The target was an AbrB/MazE/SpoVT family DNA-binding domain-containing protein from Halobacteria, possibly a single domain of it, with this sequence: MDAASLRDSTQILLPAEALEGIRGDLDEQFTLTIRQEDEQVRIIGSPVEIKDASDFLTRNGIAVA

The starting design was an 89-residue minibinder: GPKAKIEFNSKIFVDKLIKEIKKEGKKSGDWKKVASEVEAFMIEQLSALIDLINKLKNYSAKEKAELFNEIGAAIDLFYFKTRQVLAAQ

Predicted structure:
């Protein structure tokens, strides 16, 4: 059972500037869909993928709520 | 500071799990085993989401409860639909 099969169920919305400088690293390390929506970025994945992405953002000094 | 917004769609989540049960059940013929394996996978996924929600410092108790309610709805819908799939086999 592949977590990618659950992609689209879970999302993080962040201001685009919050990801400045690390978006490339995020894209490289995770199998996520990242969409630019005006001043916001939508990170889309499965529950496990979103938790792992949140932990990555926290380690890089970006507060996820 | 900026507040991340977490969204979880119980209907999308469950629809994908039920699709997996149908696909793998047709392949193997062992519908109860497939349903049990997908259930375990669901529990793993939702446990990760619960852990994330418990870490959210800028969320109120009400905002966290709304996310937990959506998780509960996913669990209820999963068992309801799984029973229907198994009964049809």
């Amino acid at each position: 059972m592949d977590a990618a099969s659950l992609r689209d169920s879970t999302q993080i919305l962040l201001p685009a500037e919050a990801l400045e400088g690390i978006r490339g690293d995020l894209d490289e390390q995770f199998t996520l869909t990242i969409r630019q929506e005006d001043e916001q970025v939508r990170i889309i994945g499965s529950p496990v993928e979103i938790k792992d992405a949140s932990d990555f953002l926290t380690r890089n000094g970006i507060a996820v709520a | 500071g900026p507040k991340a917004k977490i969204e979880f769609n119980s209907k999308i989540f469950v629809d994908k799990l039920i699709k997996e049960i149908k696909k793998e059940g047709k392949k193997s013929g062992d519908w109860k085993k497939v349903a049990s394996e997908v259930e375990a996978f669901m529990i793993e996924q939702l446990s990760a989401l619960i852990d994330l929600i418990n870490k959210l410092k800028n969320y109120s108790a009400k905002e966290k409860a709304e996310l937990f309610n959506e998780i509960g709805a996913a669990i209820d819908l999963f068992y309801f639909k799984t029973r229907q799939v198994l009964a049809a086999q």

All structures here were predicted, and every verdict on binding was computed from them rather than measured.

The binder's first strand ran alongside a target strand, with binder Lys5, Glu7 and Asn9 making backbone hydrogen bonds to target Leu13, Gln11 and Ser9. Two binder helices met the target's N-terminal segment around Leu6 and its helix from Pro47 to Asp55. The binder loop from Leu56 to Tyr59 gathered around target Ala65.

## Trial 1: Asn58Gln

Binder Asn58 lay against target Ala65 and shared a backbone hydrogen bond with it. With Asn58Gln, the binder's predicted hold was unchanged, and the start remained the working design. The longer amide still touched Ala65 but lost the bond, while binder Leu17 reached target Met1.

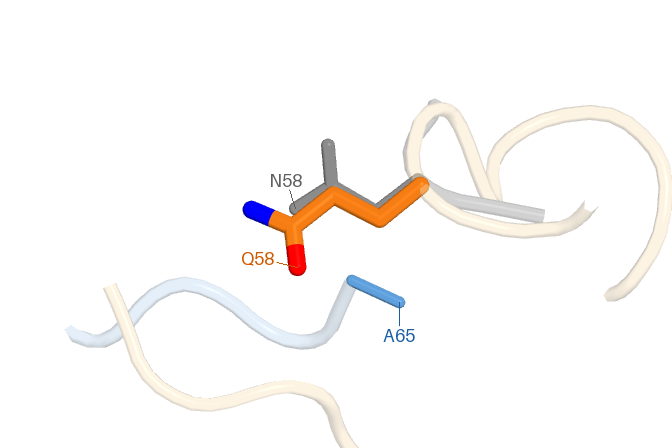
Asn58Gln beside target Ala65, with the old side chain gray, the new one orange and the target blue. Dashes in these pictures mark polar contacts in a single prediction; the discussion ignores those that don't recur across predictions.

## Trial 2: Phe41Glu, Gln45Ser, Leu56Asp

Binder Phe41 covered target Met1, Asp2, Ala3 and Leu6. Binder Gln45 touched target Leu6, Pro47 and Val48, bonding to the Val48 backbone, and binder Leu56 met target Ala65. The variant was expected to bind about as well as the working design and was not kept. Glu41 and Ser45 covered less of the target, but Asp56 bonded to the Ala65 backbone and new backbone bonds reached target Ala63, perhaps compensating.

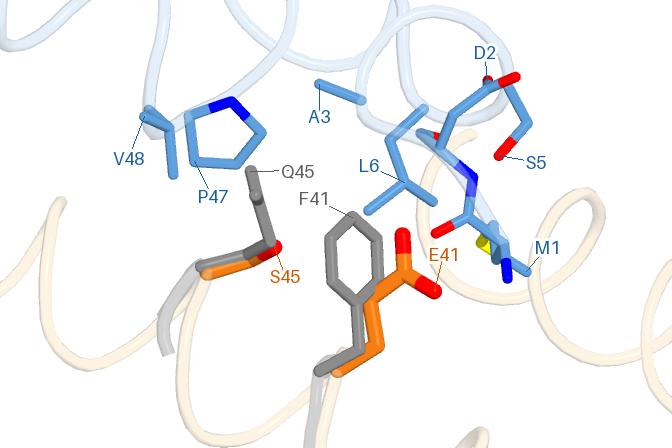
Gln45Ser and Phe41Glu near target Met1, Leu6, Pro47 and Val48.

## Trial 3: Gln45Ser, Tyr59Asn

Binder Gln45 bridged target Leu6, Pro47 and Val48, and binder Tyr59 rested on target Ala65. In the prediction this mutant looked like a wash, and it was set aside. Ser45 retained only Pro47, and Asn59 hardly reached Ala65. A new bond from binder Lys16 to the target Arg7 backbone may have offset the losses.

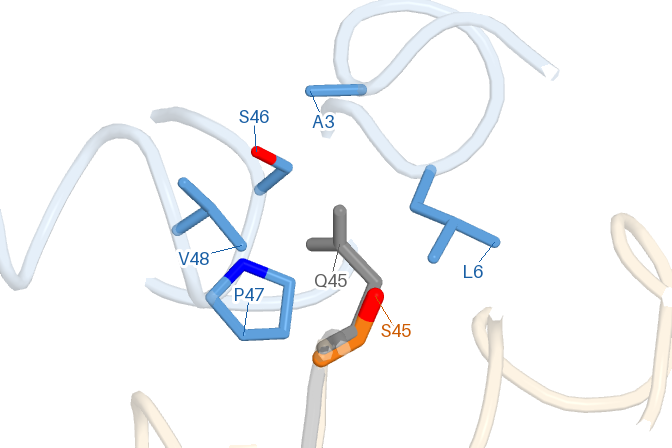
Gln45Ser near target Leu6, Pro47 and Val48.

## Trial 4: Ala4Ser, Phe41Tyr

Binder Ala4 sat among target Leu14, Val64 and Ala65, while binder Phe41 covered the target's N-terminus. The pair was expected to strengthen the complex and was carried forward. Ser4 hydrogen-bonded to the target backbone at Ala65, and Tyr41 did so at Ala3 while still touching Met1 and Leu6. Each added hydroxyl plausibly satisfied an exposed backbone group, though neither was tested alone.

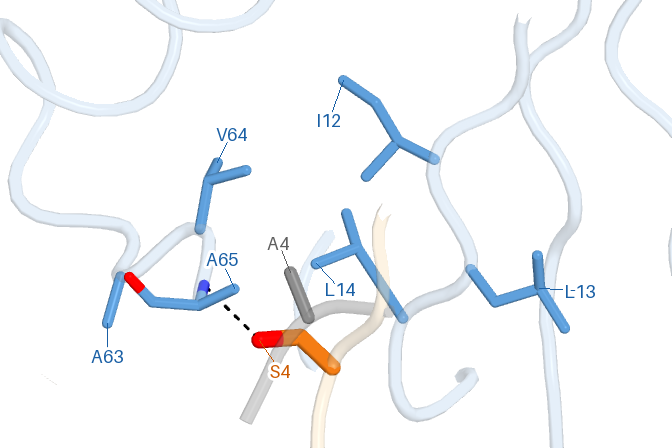
Ala4Ser among target Leu14, Val64 and Ala65.

## Trial 5: Lys16Leu, Ala48Trp

Binder Lys16 touched target Leu6 and now formed a salt bridge with Asp8. Binder Ala48 faced target Val48 and Lys51. As a result of these mutations, predicted affinity was lost, and both were dropped. Leu16 touched target Ser5 and Leu6, while Trp48 found no new partners for its bulk. The Asp8 bridge and another from binder Lys55 to target Asp55 disappeared, possibly contributing.

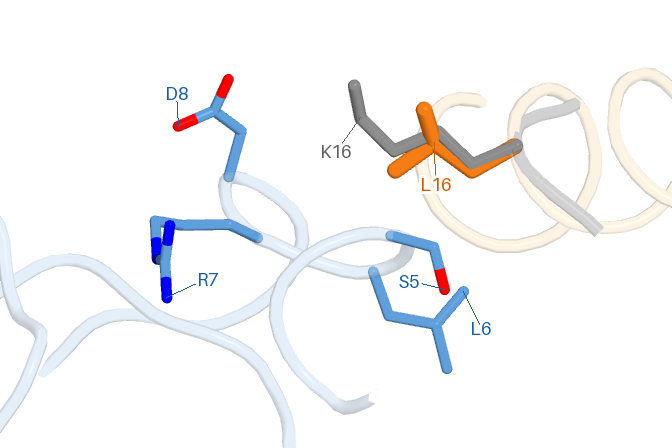
Lys16Leu beside target Ser5, Leu6 and Asp8.

## Trial 6: Ser4Lys, Tyr41Val, Lys55Asn

Binder Ser4 and Tyr41 bonded to the target backbone, and binder Lys55 paired with target Asp55. Predicted affinity was severely compromised, and the variant was discarded. It could not be placed reliably on the target. Removing two hydroxyls and a salt bridge together was a plausible cause.

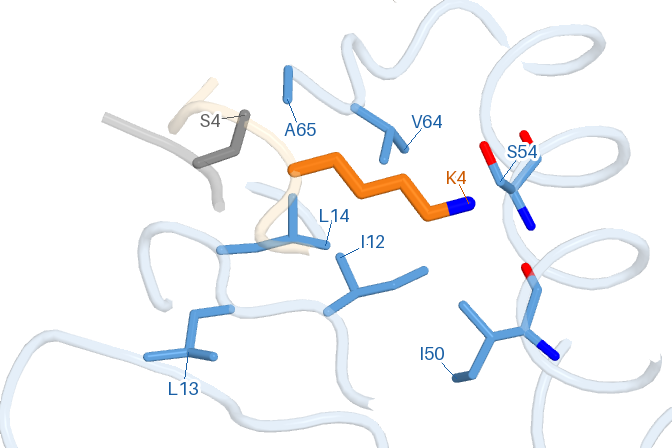
Ser4Lys, overlaid on the earlier pose, near target Leu14, Val64 and Ala65.

## Trial 7: Leu56Ala, Tyr59Val

Binder Leu56 and Tyr59 both leaned on target Ala65. With these mutations the modelled hold loosened, so neither was kept. Ala56 stayed in contact, but Val59 only grazed Ala65, and the binder lost its Leu52 contact with target Ile50 and its bridge to target Asp55. Smaller loop side chains may have supported the adjoining helix less well.

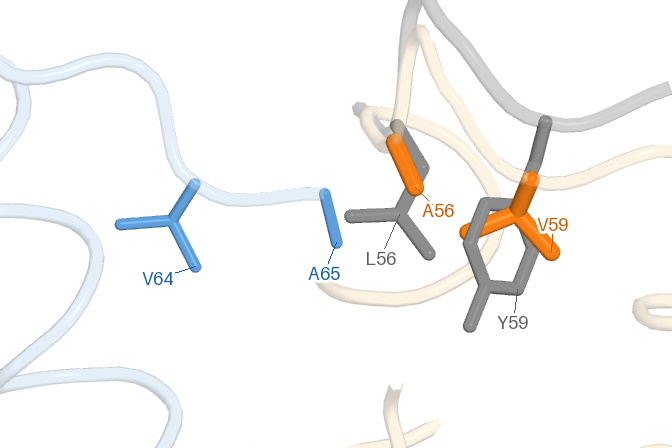
Leu56Ala and Tyr59Val beside target Val64 and Ala65.

## Trial 8: Leu56Phe

Binder Leu56 touched only target Ala65. The Leu56Phe variant was predicted to bind about as well as the working design, which stayed in place. The ring also reached target Ile12 and Val64, but binder Ser4 lost its hydrogen bond and binder Ile6 left Ile12, so gains and losses may have cancelled.

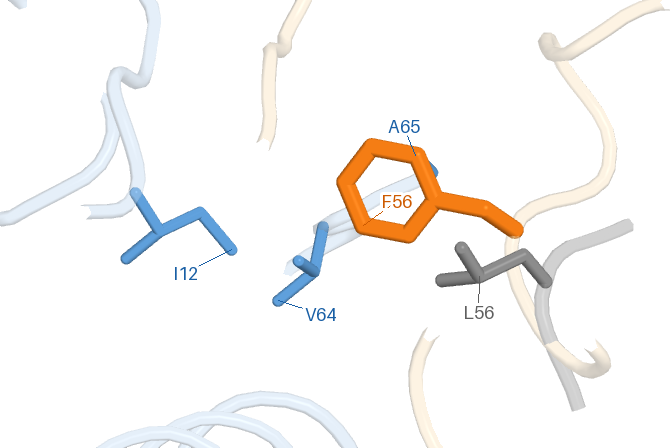
Leu56Phe with target Ile12, Val64 and Ala65.

## Trial 9: Ile6Tyr

Ile6, on the binder's pairing strand, made a nonpolar contact with target Ile12. In the prediction, Ile6Tyr looked like a large step backward and was rejected. No dependable binding arrangement emerged, so contacts could not explain the result. The larger ring may have fitted poorly among the neighbours it had in this design.

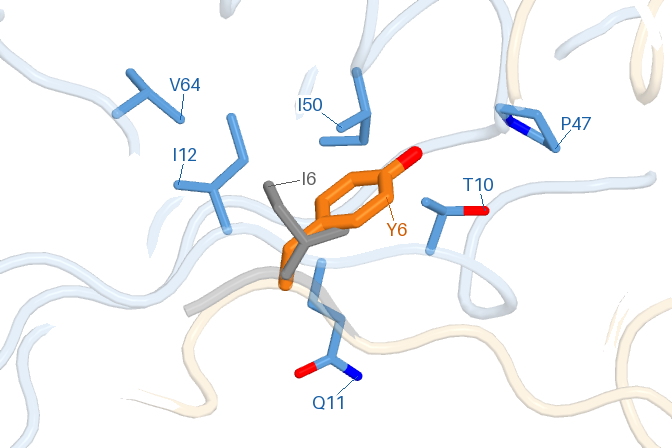
Ile6Tyr, overlaid on the earlier pose, near target Ile12, Ile50 and Val64.

## Trial 10: Phe8Tyr

Binder Phe8 lay against target Ser9. Phe8Tyr was expected to weaken the complex greatly and was dropped. The binder's placement became uncertain. Since only a hydroxyl was added, the ring's tip may have lacked room or a partner for a polar group.

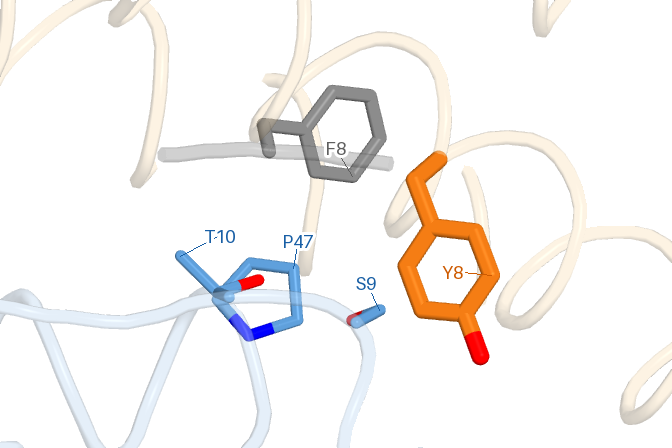
Phe8Tyr, overlaid on the earlier pose, near target Ser9, Thr10 and Pro47.

## Trial 11: Lys16Asn

Binder Lys16 contacted target Leu6 and paired with Asp8. As a result of Lys16Asn, predicted affinity was gained, and the mutation joined the working design. Asn16 nestled against target Ser5 and hydrogen-bonded to its backbone. The salt bridge thus seemed dispensable, and a short amide could probably anchor this helix in a way that leucine could not.

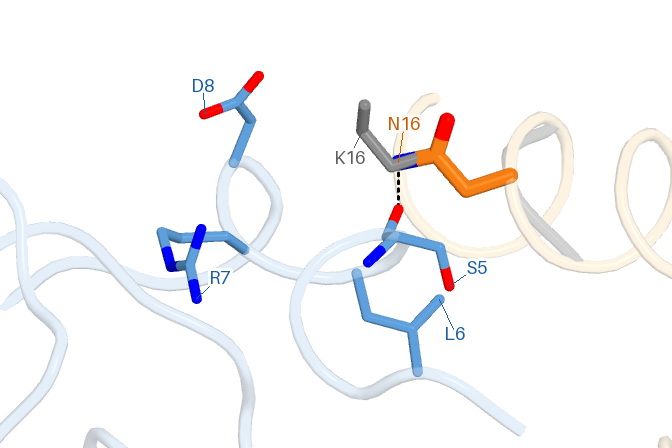
Lys16Asn beside target Ser5, Leu6 and Asp8.

## Trial 12: Phe13Met

Binder Phe13 spanned target Leu6, Ser9 and Pro47. Predicted affinity for Phe13Met was essentially unaltered, and phenylalanine stayed. Met13 touched only Leu6, suggesting that nonpolar cover of that leucine was this position's main contribution.

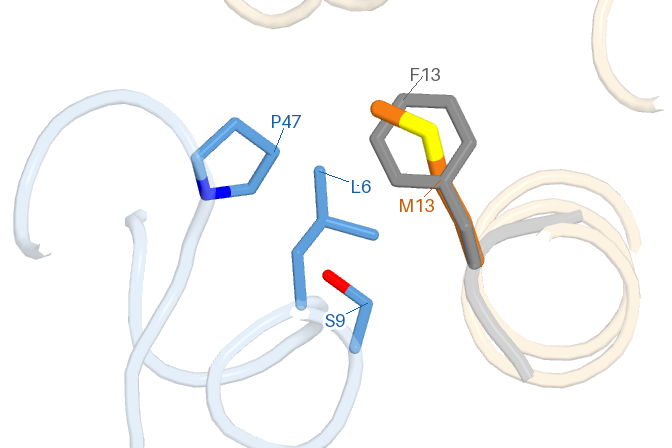
Phe13Met with target Leu6, Ser9 and Pro47.

## Trial 13: Phe8Tyr, Glu20Phe, Asn58Leu

Binder Phe8, Glu20 and Asn58 touched target Ser9, Met1 and Ala65, respectively. With these mutations the predicted hold loosened sharply, and none was kept. Phe20 and Leu58 preserved the old contacts, but Tyr8 only brushed target Ser9 and Thr10, and binder Phe13 and Asn16 lost packing against target Leu6 and Ser5. Tyr8 was the likeliest cause, given its effect alone.

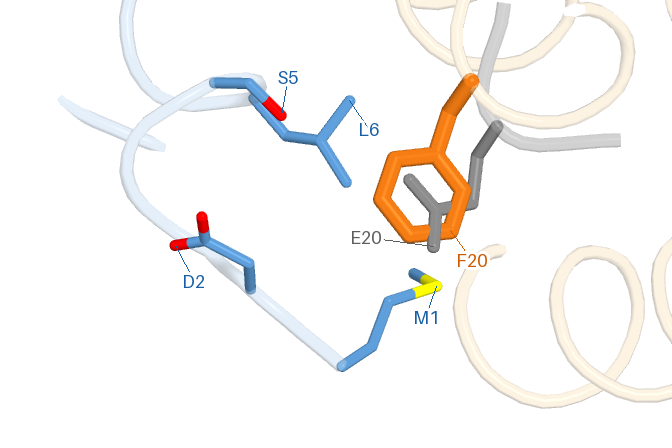
Glu20Phe near target Met1, Asp2, Ser5 and Leu6.

## Trial 14: Ser4Ala, Gln45Ser, Asn58Ser

Binder Ser4 and Asn58 bonded to the backbone of target Ala65, and binder Gln45 to that of target Val48. The variant was expected to bind far less tightly than the working design and was discarded. All those bonds vanished. Gln45Ser had been tolerated in other combinations, so the cost may have come from releasing Ala65 or from the accumulated losses.

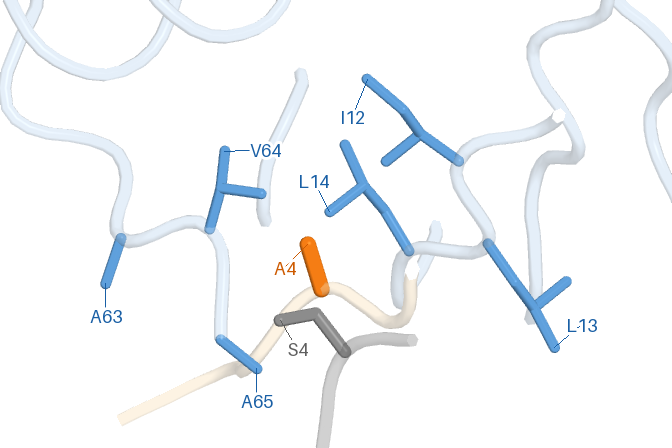
Ser4Ala among target Leu14, Val64 and Ala65.

## Trial 15: Ile6Tyr, Leu56Phe, Asn58Gln

Binder Ile6 touched target Ile12, while binder Leu56 and Asn58 held target Ala65. In the prediction this mutant looked like an improvement, and it became the working design. Tyr6 fitted among target Ile12, Ile50, Ser54 and Ala65 and hydrogen-bonded to Ser54, suiting both its ring and its hydroxyl. Phe56 touched Ala65, and Gln58 kept the backbone bond there while reaching target Val64. Binder Tyr59 gained a backbone bond to Ala65, and binder Ser4 moved its bonding to Val64.

Singly, these mutations had been neutral or, for Ile6Tyr, very damaging. The altered loop may have accommodated the tyrosine, although Asn16 had also arrived since those trials.

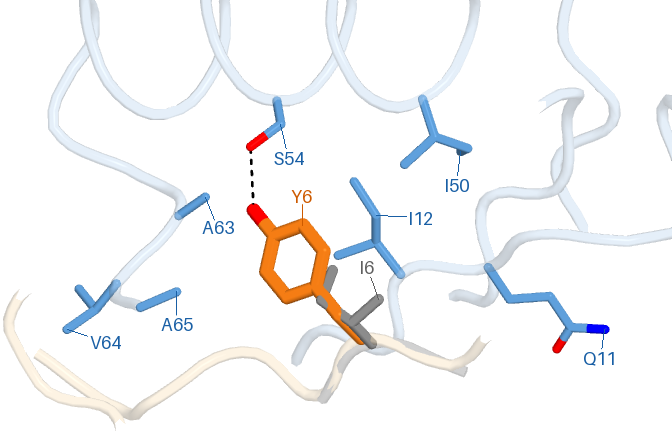
Ile6Tyr among target Ile12, Ile50, Ser54 and Ala65.

## Trial 16: Ser4Ile, Gln45Glu

Binder Ser4 bonded to the backbone of target Val64, and binder Gln45 to that of target Val48. The pair was expected to weaken the complex greatly and was dropped. Ile4 lay against target Leu14, Ile62 and Ala63 without the bonds, and binder Tyr6, Phe56 and Lys57 lost contacts with target Ala65. Glu45 kept glutamine's contacts, which pointed to bulk at position 4, though the new charge could also have mattered.

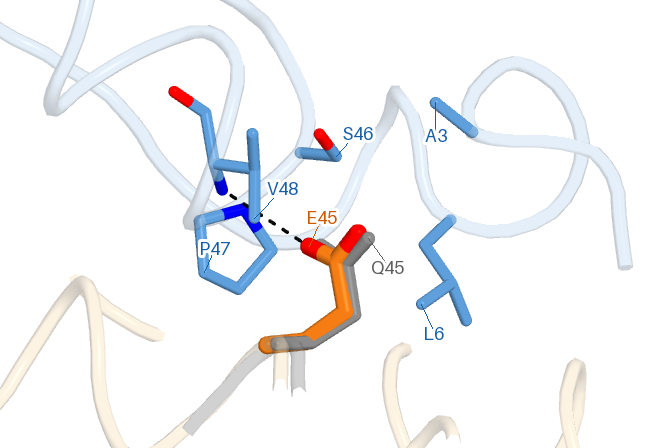
Gln45Glu near target Leu6, Pro47 and Val48.

## Trial 17: Lys5Glu, Asn9His, Lys55Val

Binder Lys5 and Asn9 paired through their backbones with target Leu13 and Ser9, and binder Lys55 bridged to target Asp55. As a result of these mutations, much predicted affinity was lost, and the working design stood. The modelled complex was too uncertain to interpret. Valine could not form the bridge, and the other changes may have disturbed strand pairing.

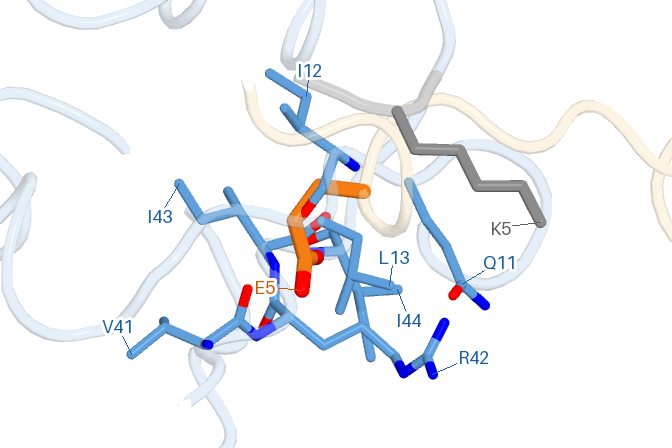
Lys5Glu, overlaid on the earlier pose, near target Gln11, Leu13 and Arg42.

## Trial 18: Phe8Tyr, Gln45Phe

Binder Phe8 met target Ser9, and binder Gln45 sat between target Leu6, Pro47 and Val48. Predicted affinity was badly compromised, and neither mutation was kept. No trustworthy placement was found. Tyr8 could have sufficed to cause this, leaving the effect of Phe45 unresolved.

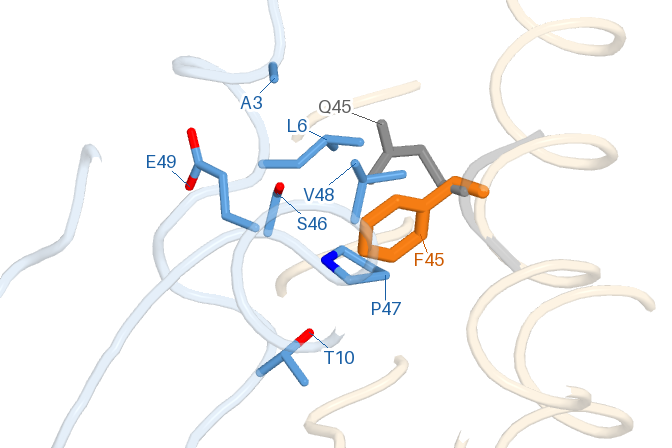
Gln45Phe, overlaid on the earlier pose, near target Leu6, Pro47 and Val48.

## The final design

The best design came from trial 15 and carried Ala4Ser, Ile6Tyr, Lys16Asn, Phe41Tyr, Leu56Phe and Asn58Gln. It had a confidently modelled interface and was predicted to bind far better than the start: GPKSKYEFNSKIFVDNLIKEIKKEGKKSGDWKKVASEVEAYMIEQLSALIDLINKFKQYSAKEKAELFNEIGAAIDLFYFKTRQVLAAQ

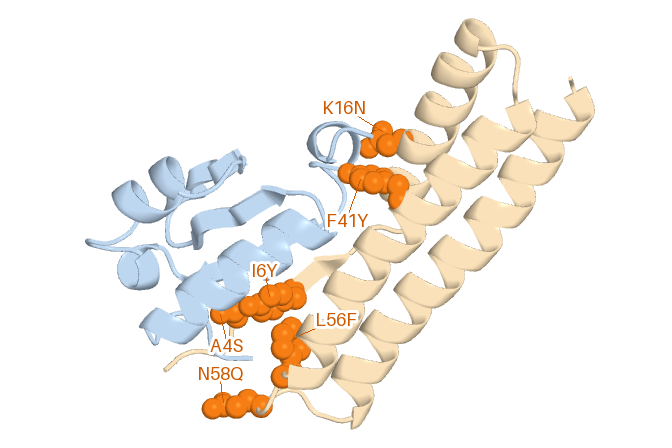
The final complex, with the target pale blue, the binder pale orange and side chains that differ from the start as orange spheres.

The predictions favored a binder that paired its residues 5 to 9 with the target's strand and offered hydrogen bonds to exposed target backbone. That meant a small serine at position 4 for target Val64, a short amide at 16 for Ser5, and tyrosine at 41 for Ala3. Nonpolar binder residues at 13 and 17 covered target Leu6, and binder Gln45 reached target Val48. Binder Glu7 and Lys55 supplied opposite charges to target Arg42 and Asp55. Tyrosine at binder position 6 was favored only in the design that also had Phe56 and Gln58, with that loop wrapped around target Ala65.

The clearest changes to avoid were tyrosine at binder position 8 and Ile6Tyr on its own. With less certainty, because they came in combinations, the predictions also disfavored large side chains at 4 and 48, shrinking 56 and 59 together, and giving up the positive charge at 55.